User: The target is Virulence factor domain-containing protein, from Alphaproteobacteria.

Target sequence: MASTDITLVCWRDIPAQVIVGKGRKAAKQVLPERFEQAIDRAAMKVGAADTDAYLAEWRKTSLGSQEGDPSDIAAREIARLDAEYDQERLKQLIANDGWA

Starting nanobody: DVQLVESGGGLVQPGGSLRLSCAASGFTISTANMGWFRQAPGKEREFIGAILRVGGRTYYAISERGRFTISRDNSKNTLYLQMNSLRPEDTAVYYCAATDLTYANLFLNPEDNYWGQGTLVTVSS

Backbone model:
Amino acid sequence: MASTDITLVCWRDIPAQVIVGKGRKAAKQVLPERFEQAIDRAAMKVGAADTDAYLAEWRKTSLGSQEGDPSDIAAREIARLDAEYDQERLKQLIANDGWA
Amino acid sequence: DVQLVESGGGLVQPGGSLRLSCAASGFTISTANMGWFRQAPGKEREFIGAILRVGGRTYYAISERGRFTISRDNSKNTLYLQMNSLRPEDTAVYYCAATDLTYANLFLNPEDNYWGQGTLVTVSS
Repeated sequence: MASTDITLVCWRDIPAQVIVGKGRKAAKQVLPERFEQAIDRAAMKVGAADTDAYLAEWRKTSLGSQEGDPSDIAAREIARLDAEYDQERLKQLIANDGWA
Repeated sequence: DVQLVESGGGLVQPGGSLRLSCAASGFTISTANMGWFRQAPGKEREFIGAILRVGGRTYYAISERGRFTISRDNSKNTLYLQMNSLRPEDTAVYYCAATDLTYANLFLNPEDNYWGQGTLVTVSS
């Protein structure tokens, strides 16, 4: 079974989306709404009101690779991240300007 | 079937105002991150701004300098772009876009957006 790359899209250190694979056929899945809310709060706090400053902080990180169906991999990674980043951890990230 | 239909474009004099509409069907606009783009003849498509699905916060490209306002009316499932103090340089086809992915995908992966057909705005004396 082929191994597929897993990418995490973040604003600073706050996760937003998982991508499994590459190109148009990659499985892409967003984290629950509270993650985007946390990113918005952190961006407002640091004064990144205009789009250029906000855009500059988006980044991709590798979560390694896994064998299996990309959609199943994406769903599992979303569930893992959802459990890992509870409200207290997101609150700490916001307090530290989006950084871990 | 997701569909976005822009309207409200036309000929307007410099200094004038115009409100564009983007009627959505096939989804509820409050569940999507949505934005406006424009493309002037011979130029690349330019991001104008967007509205987040959660909380309705808006972000604008710095080039707008406060002349444009994005809003939505959930009861009409419609996104708006209010354009004030129009200049000849604002002449372009204006496009509405939507994504069910993260907000950043509107401008980082534009090929993944749902797109409208565009509405032409001409600013001329």

Expert: All structures and outcomes here are computed predictions, with no experimental check behind them.

User: Numbering each chain sequentially, what does R57K do in the binder's CDR2?

Expert: Predicted affinity is lower, so the start remains the running best. The binder's Arg57 forms a salt bridge with target Asp40 and rests against Met44, both on a helix. With lysine, the binder cannot be placed reliably. Since the positive charge is preserved, arginine's reach or its broad, flat guanidinium group probably matters.

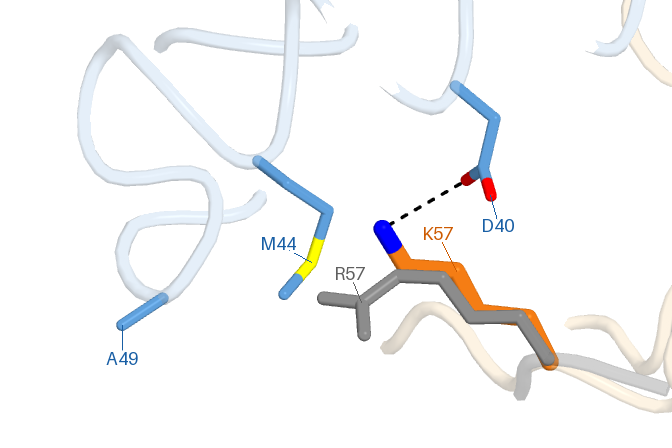
R57K beside target Asp40, Met44 and Ala49, with the old side chain gray, the new one orange and target residues blue. Each close-up shows one of several predicted models, with close polar atoms joined by dashes; the description keeps to bonds found in a majority of the models.

User: What about R53I, in the same loop?

Expert: It is predicted to bind worse and is dropped. The binder's Arg53 pairs with the negative charge of target Glu36, which isoleucine cannot do. That may explain the loss, though the variant's position on the target is too uncertain to show new contacts.

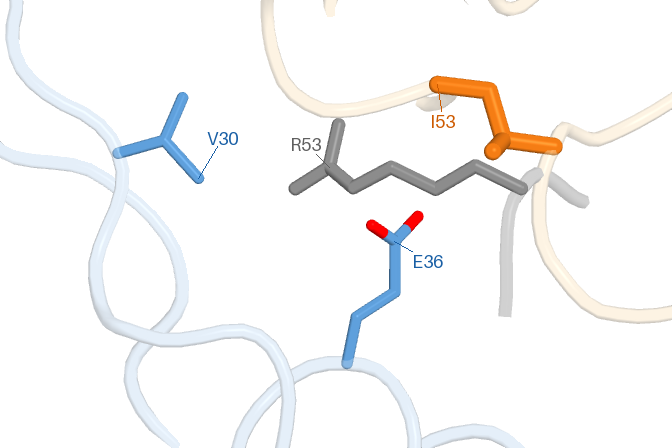
R53I with target Val30 and Glu36.

User: How does N105D in CDR3 fare?

Expert: This step lowers predicted affinity and is not kept. The binder's Asn105 hydrogen-bonds to Gln17 on a target strand, while the aspartate variant has no dependable pose. Aspartate is similar in shape, so its negative charge is a plausible cause.

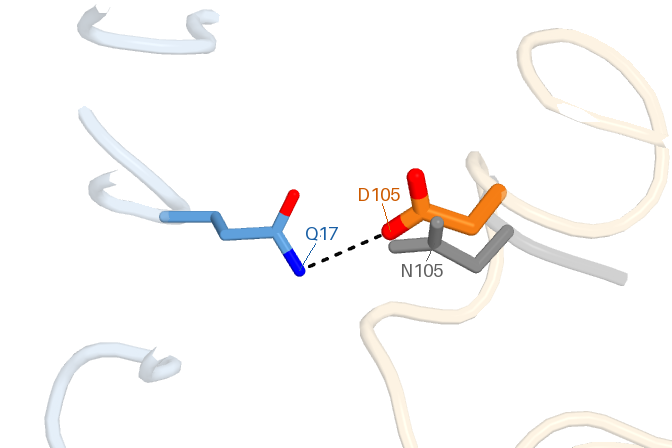
N105D next to target Gln17.

User: And V54I in CDR2?

Expert: Predicted affinity is about the same, so valine stays. The binder's Val54 touches target Glu33 and Gln37, whereas isoleucine touches Glu33 and Glu36. Elsewhere, binder Ile62 gains contact with target Asp52, and binder Tyr103 with target Leu55 and Trp58, while binder Leu52 leaves target Asp40. The extra carbon seems to rearrange the packing without a net benefit.

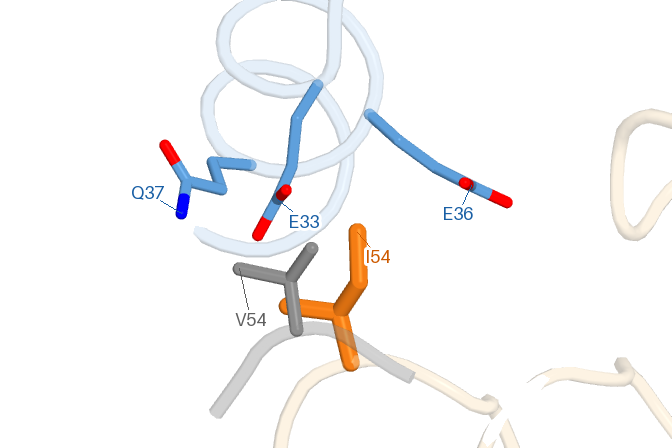
V54I among target Glu33, Glu36 and Gln37.

User: What happens with R57G?

Expert: The variant is predicted to bind worse, and the binder keeps Arg57. Glycine has no side chain to pair with target Asp40 or cover Met44, and it may also loosen the loop. No trustworthy arrangement of the complex emerges.

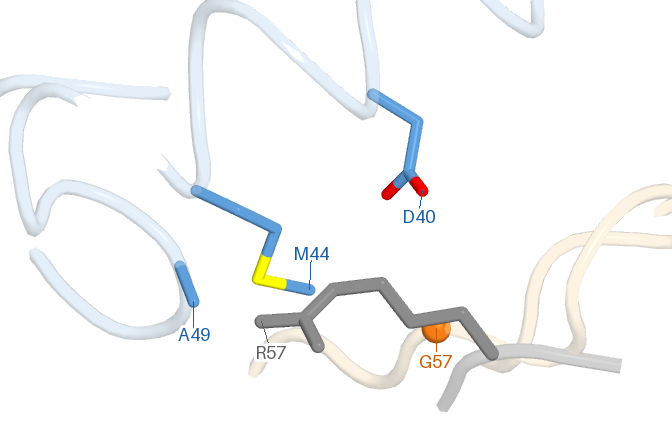
R57G near target Asp40, Met44 and Ala49.

User: What does N33L do in CDR1?

Expert: Predicted affinity is lower, and the edit is set aside. The binder's Asn33 hydrogen-bonds to target Glu36. Leucine's contacts are unclear because the docking is uncertain, but replacing a hydrogen-bond donor with hydrocarbon beside a carboxylate is likely to be costly.

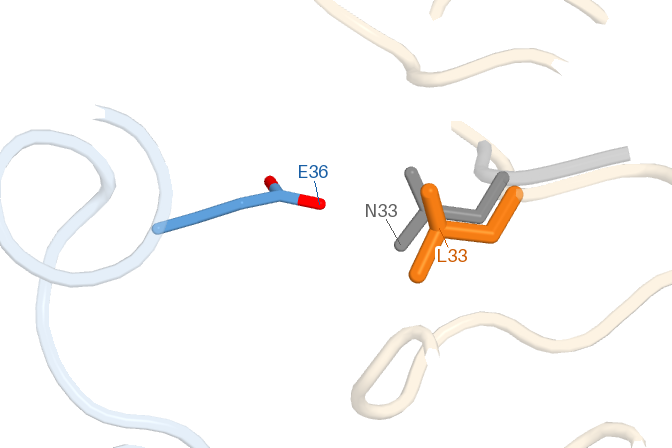
N33L beside target Glu36.

User: How about R57F?

Expert: It is predicted to bind worse, leaving the start as the running best. In principle, phenylalanine could lie against target Met44 as arginine does, but it offers no charge to Asp40. The binder has no well-defined placement, which suggests that bulk alone is insufficient here.

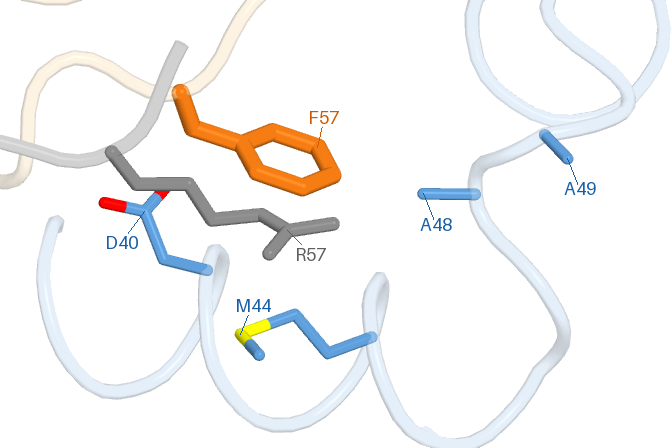
R57F with target Asp40, Met44, Ala48 and Ala49.

User: What comes of L101E in CDR3?

Expert: Lower predicted affinity, so leucine is retained. The binder's Leu101 lies against Lys28 and Val30 on a target strand. Glutamate might seem a natural partner for that lysine, but there is no reliable pose to support such a pairing. The site probably favors nonpolar contact with the valine and the lysine's carbon chain.

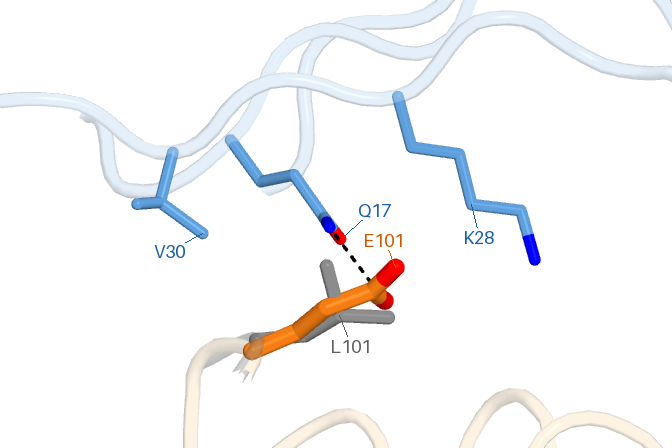
L101E near target Gln17, Lys28 and Val30.

User: And F107V, further along CDR3?

Expert: Predicted affinity is higher, and this becomes the running best. Both side chains contact Leu55 on a target helix, so the contact changes lie elsewhere. Binder Val54 trades target Glu33 for Glu36 and Asp40. Binder Tyr59 loses its hydrogen bond to target Asp40 and meets Asp50, and binder Leu52 also parts from target Asp40. The smaller side chain may let the nanobody settle differently, though the contacts do not single out a cause.

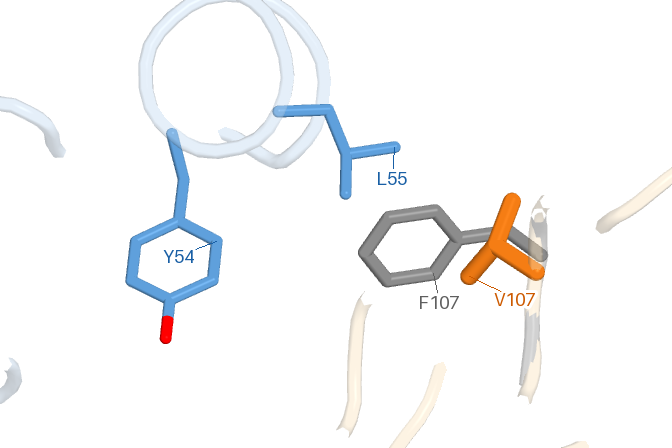
F107V beside target Tyr54 and Leu55.

User: With F107V in place, what does R57M do?

Expert: It is predicted to bind far worse and is discarded. In the running best, Arg57 still bridges to target Asp40 and touches Met44; with methionine, the binding geometry is unresolved. Methionine is long and flexible but neutral. Taken with lysine, glycine and phenylalanine, it suggests that this position needs arginine's charge and shape together.

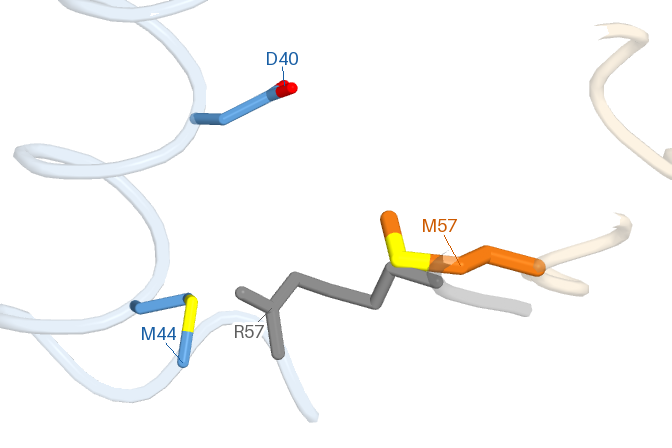
R57M with target Asp40 and Met44.

User: What is the effect of G55R in CDR2?

Expert: Predicted affinity is far higher, making G55R+F107V the running best. The binder's Gly55 has no consistent contact with the target. Arginine reaches the helix and forms a salt bridge with target Asp40, although it also comes near the positive charge of target Arg41. Putting a substantial side chain against an unused surface appears to outweigh any repulsion.

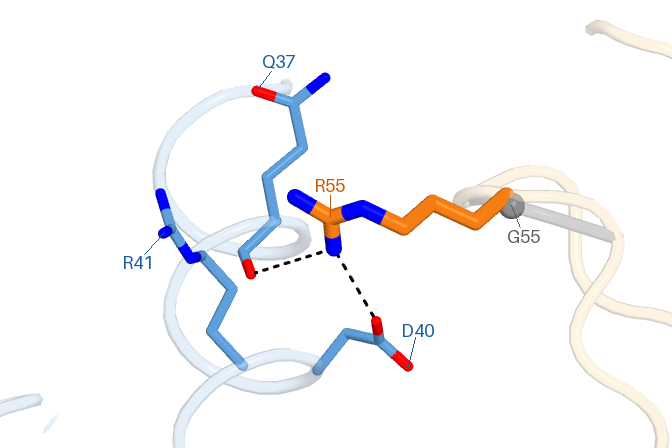
G55R alongside target Gln37, Asp40 and Arg41.

User: How does N105S compare with that design?

Expert: It is predicted to bind better and is carried forward. The binder's Asn105 hydrogen-bonds to target Gln17, while serine only grazes it, so the contacts do not explain the gain. That bond appears dispensable. Given the aspartate result, a small, neutral side chain may simply suit this spot.

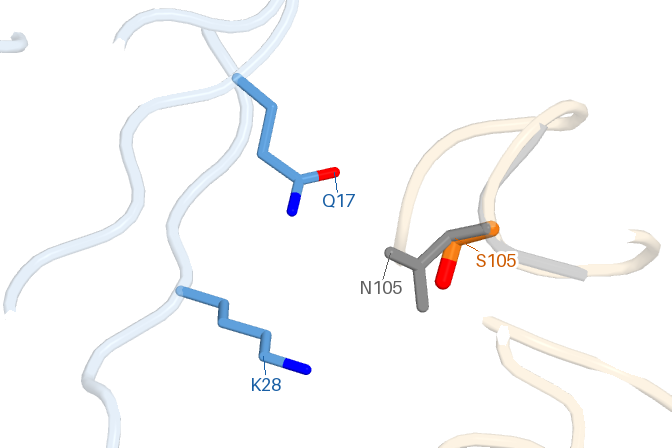
N105S near target Gln17 and Lys28.

User: What about Y103F, also in CDR3?

Expert: This step gives higher predicted affinity, and the edit joins the running best. Before it, the binder's Tyr103 hydrogen-bonds to target Thr51 and leans on Tyr54. Phenylalanine gives up the bond and keeps the ring contact. Possibly the hydroxyl costs more to strip of water than its hydrogen bond repays.

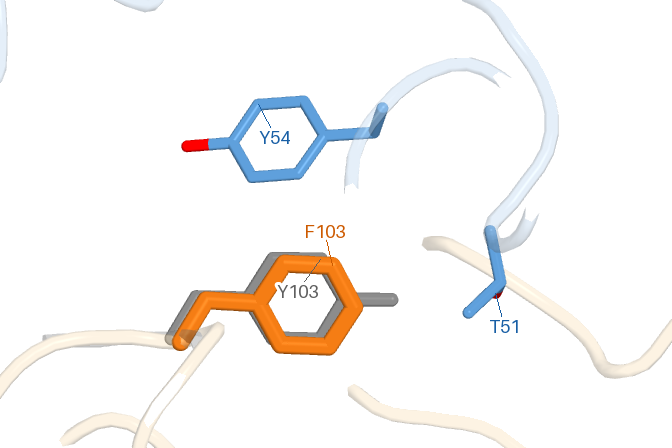
Y103F with target Thr51 and Tyr54.

User: And T102R, at the neighboring position?

Expert: The variant is predicted to bind far worse, so threonine stays. The binder's Thr102 sits against Gln17 and Trp58 on the target's strands. Arginine keeps both contacts, reaches target Val9 and adds a hydrogen bond to Gln17, so the contacts alone do not account for the drop. A long, charged side chain may be hard to accommodate on this partly nonpolar surface.

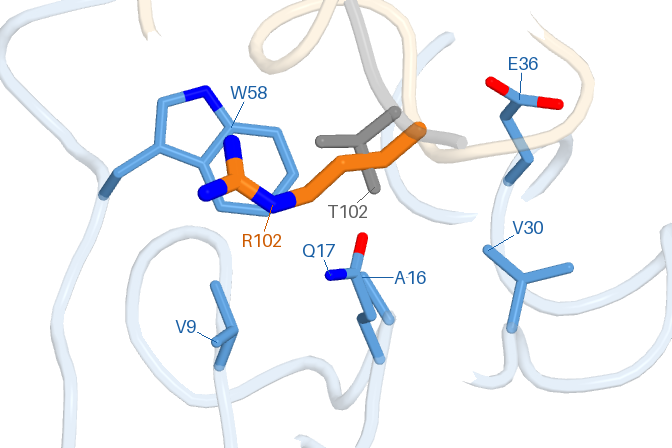
T102R among target Val9, Ala16, Gln17, Val30, Glu36 and Trp58.

User: What does R53N do in CDR2?

Expert: Predicted affinity is far lower, and the running best is unchanged. The binder's Arg53 lies along target Glu36 and forms a salt bridge with it, whereas asparagine hardly reaches it. Binder Arg55 also loses a hydrogen bond to the backbone of target Gln37, while binder Phe103 gains a backbone hydrogen bond to target Glu36. As with isoleucine, the likely problem is the loss of a long, positive partner for that glutamate.

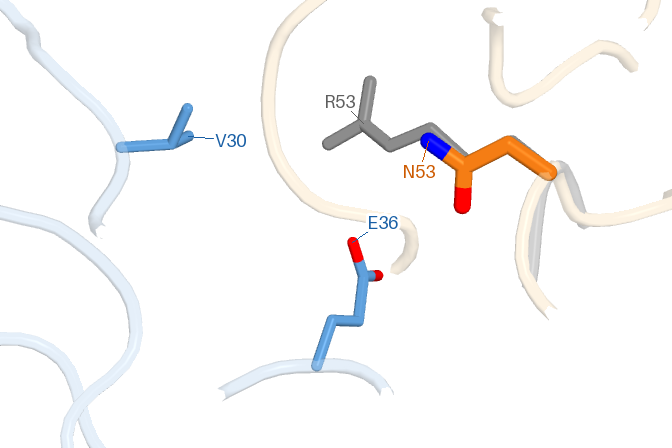
R53N beside target Val30 and Glu36.

User: How does R55Y turn out?

Expert: Predicted affinity is essentially unchanged, and arginine remains. The binder's Arg55 forms a salt bridge with target Asp40, hydrogen-bonds to the backbone of Gln37 and rests on Arg41. Tyrosine instead lies against Gln37 and Asp40. Meanwhile, binder Val54 swaps target Asp40 for Glu33, and binder Thr102 loses touch with target Gln17. Because a neutral ring does about as well, the advantage over glycine probably comes from covering the helix and does not require the salt bridge.

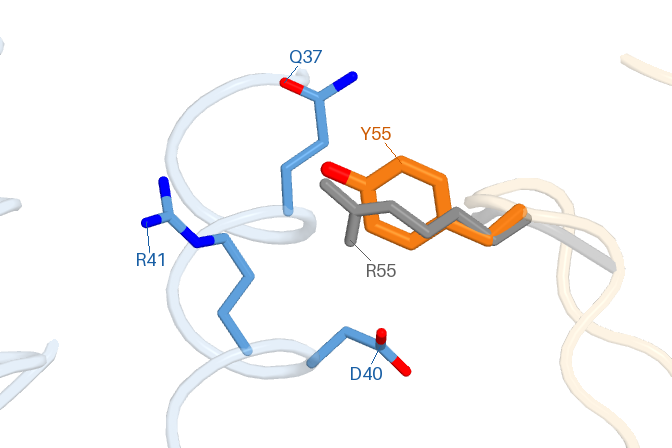
R55Y with target Gln37, Asp40 and Arg41.

User: Which design is best overall?

Expert: The one carrying G55R+Y103F+N105S+F107V. It is predicted to bind far better than the start, and its interface is modelled with confidence.

Final sequence: DVQLVESGGGLVQPGGSLRLSCAASGFTISTANMGWFRQAPGKEREFIGAILRVRGRTYYAISERGRFTISRDNSKNTLYLQMNSLRPEDTAVYYCAATDLTFASLVLNPEDNYWGQGTLVTVSS

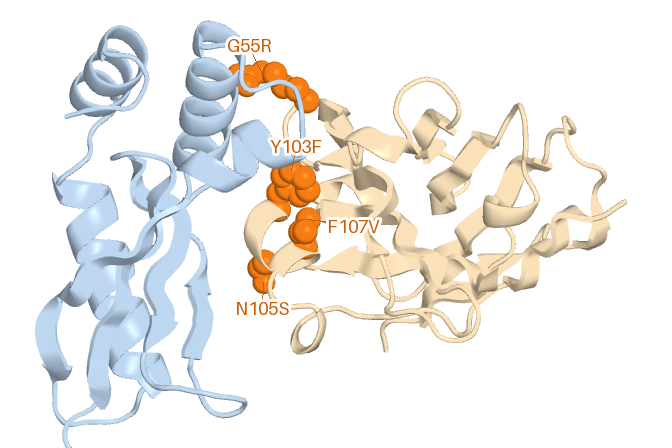
The whole final complex, with the target pale blue, the binder pale orange and the side chains that differ from the start as orange spheres.

User: What does this target want from a binder?

Expert: The predictions favor arginines facing the acidic residues of the target's helix: binder Arg53 at target Glu36, and binder Arg57 at target Asp40 and Met44. Binder Asn33 gives that same glutamate a hydrogen bond. On the binder, position 55 favors a large side chain, either arginine or tyrosine, and position 54 accepts valine or isoleucine.

In CDR3, they favor neutral side chains at the positions varied: binder Leu101 on target Lys28 and Val30, binder Thr102 on target Gln17 and Trp58, binder Phe103 on target Tyr54, and a compact binder Val107 on target Leu55, with a small serine at 105.

Other modelled contacts are untested by edits. The binder's Phe47, Tyr59, Tyr60 and Ile62 meet the target's stretch from Ala49 to Tyr54, binder Ala104 touches target Trp58, and binder Asp112 forms a salt bridge with target Lys28.

The predictions argue against replacing the binder's Arg53 or Arg57, even with lysine at 57. They also disfavor a nonpolar leucine at 33, negative charge at 101 or 105, and a bulky, charged arginine at 102.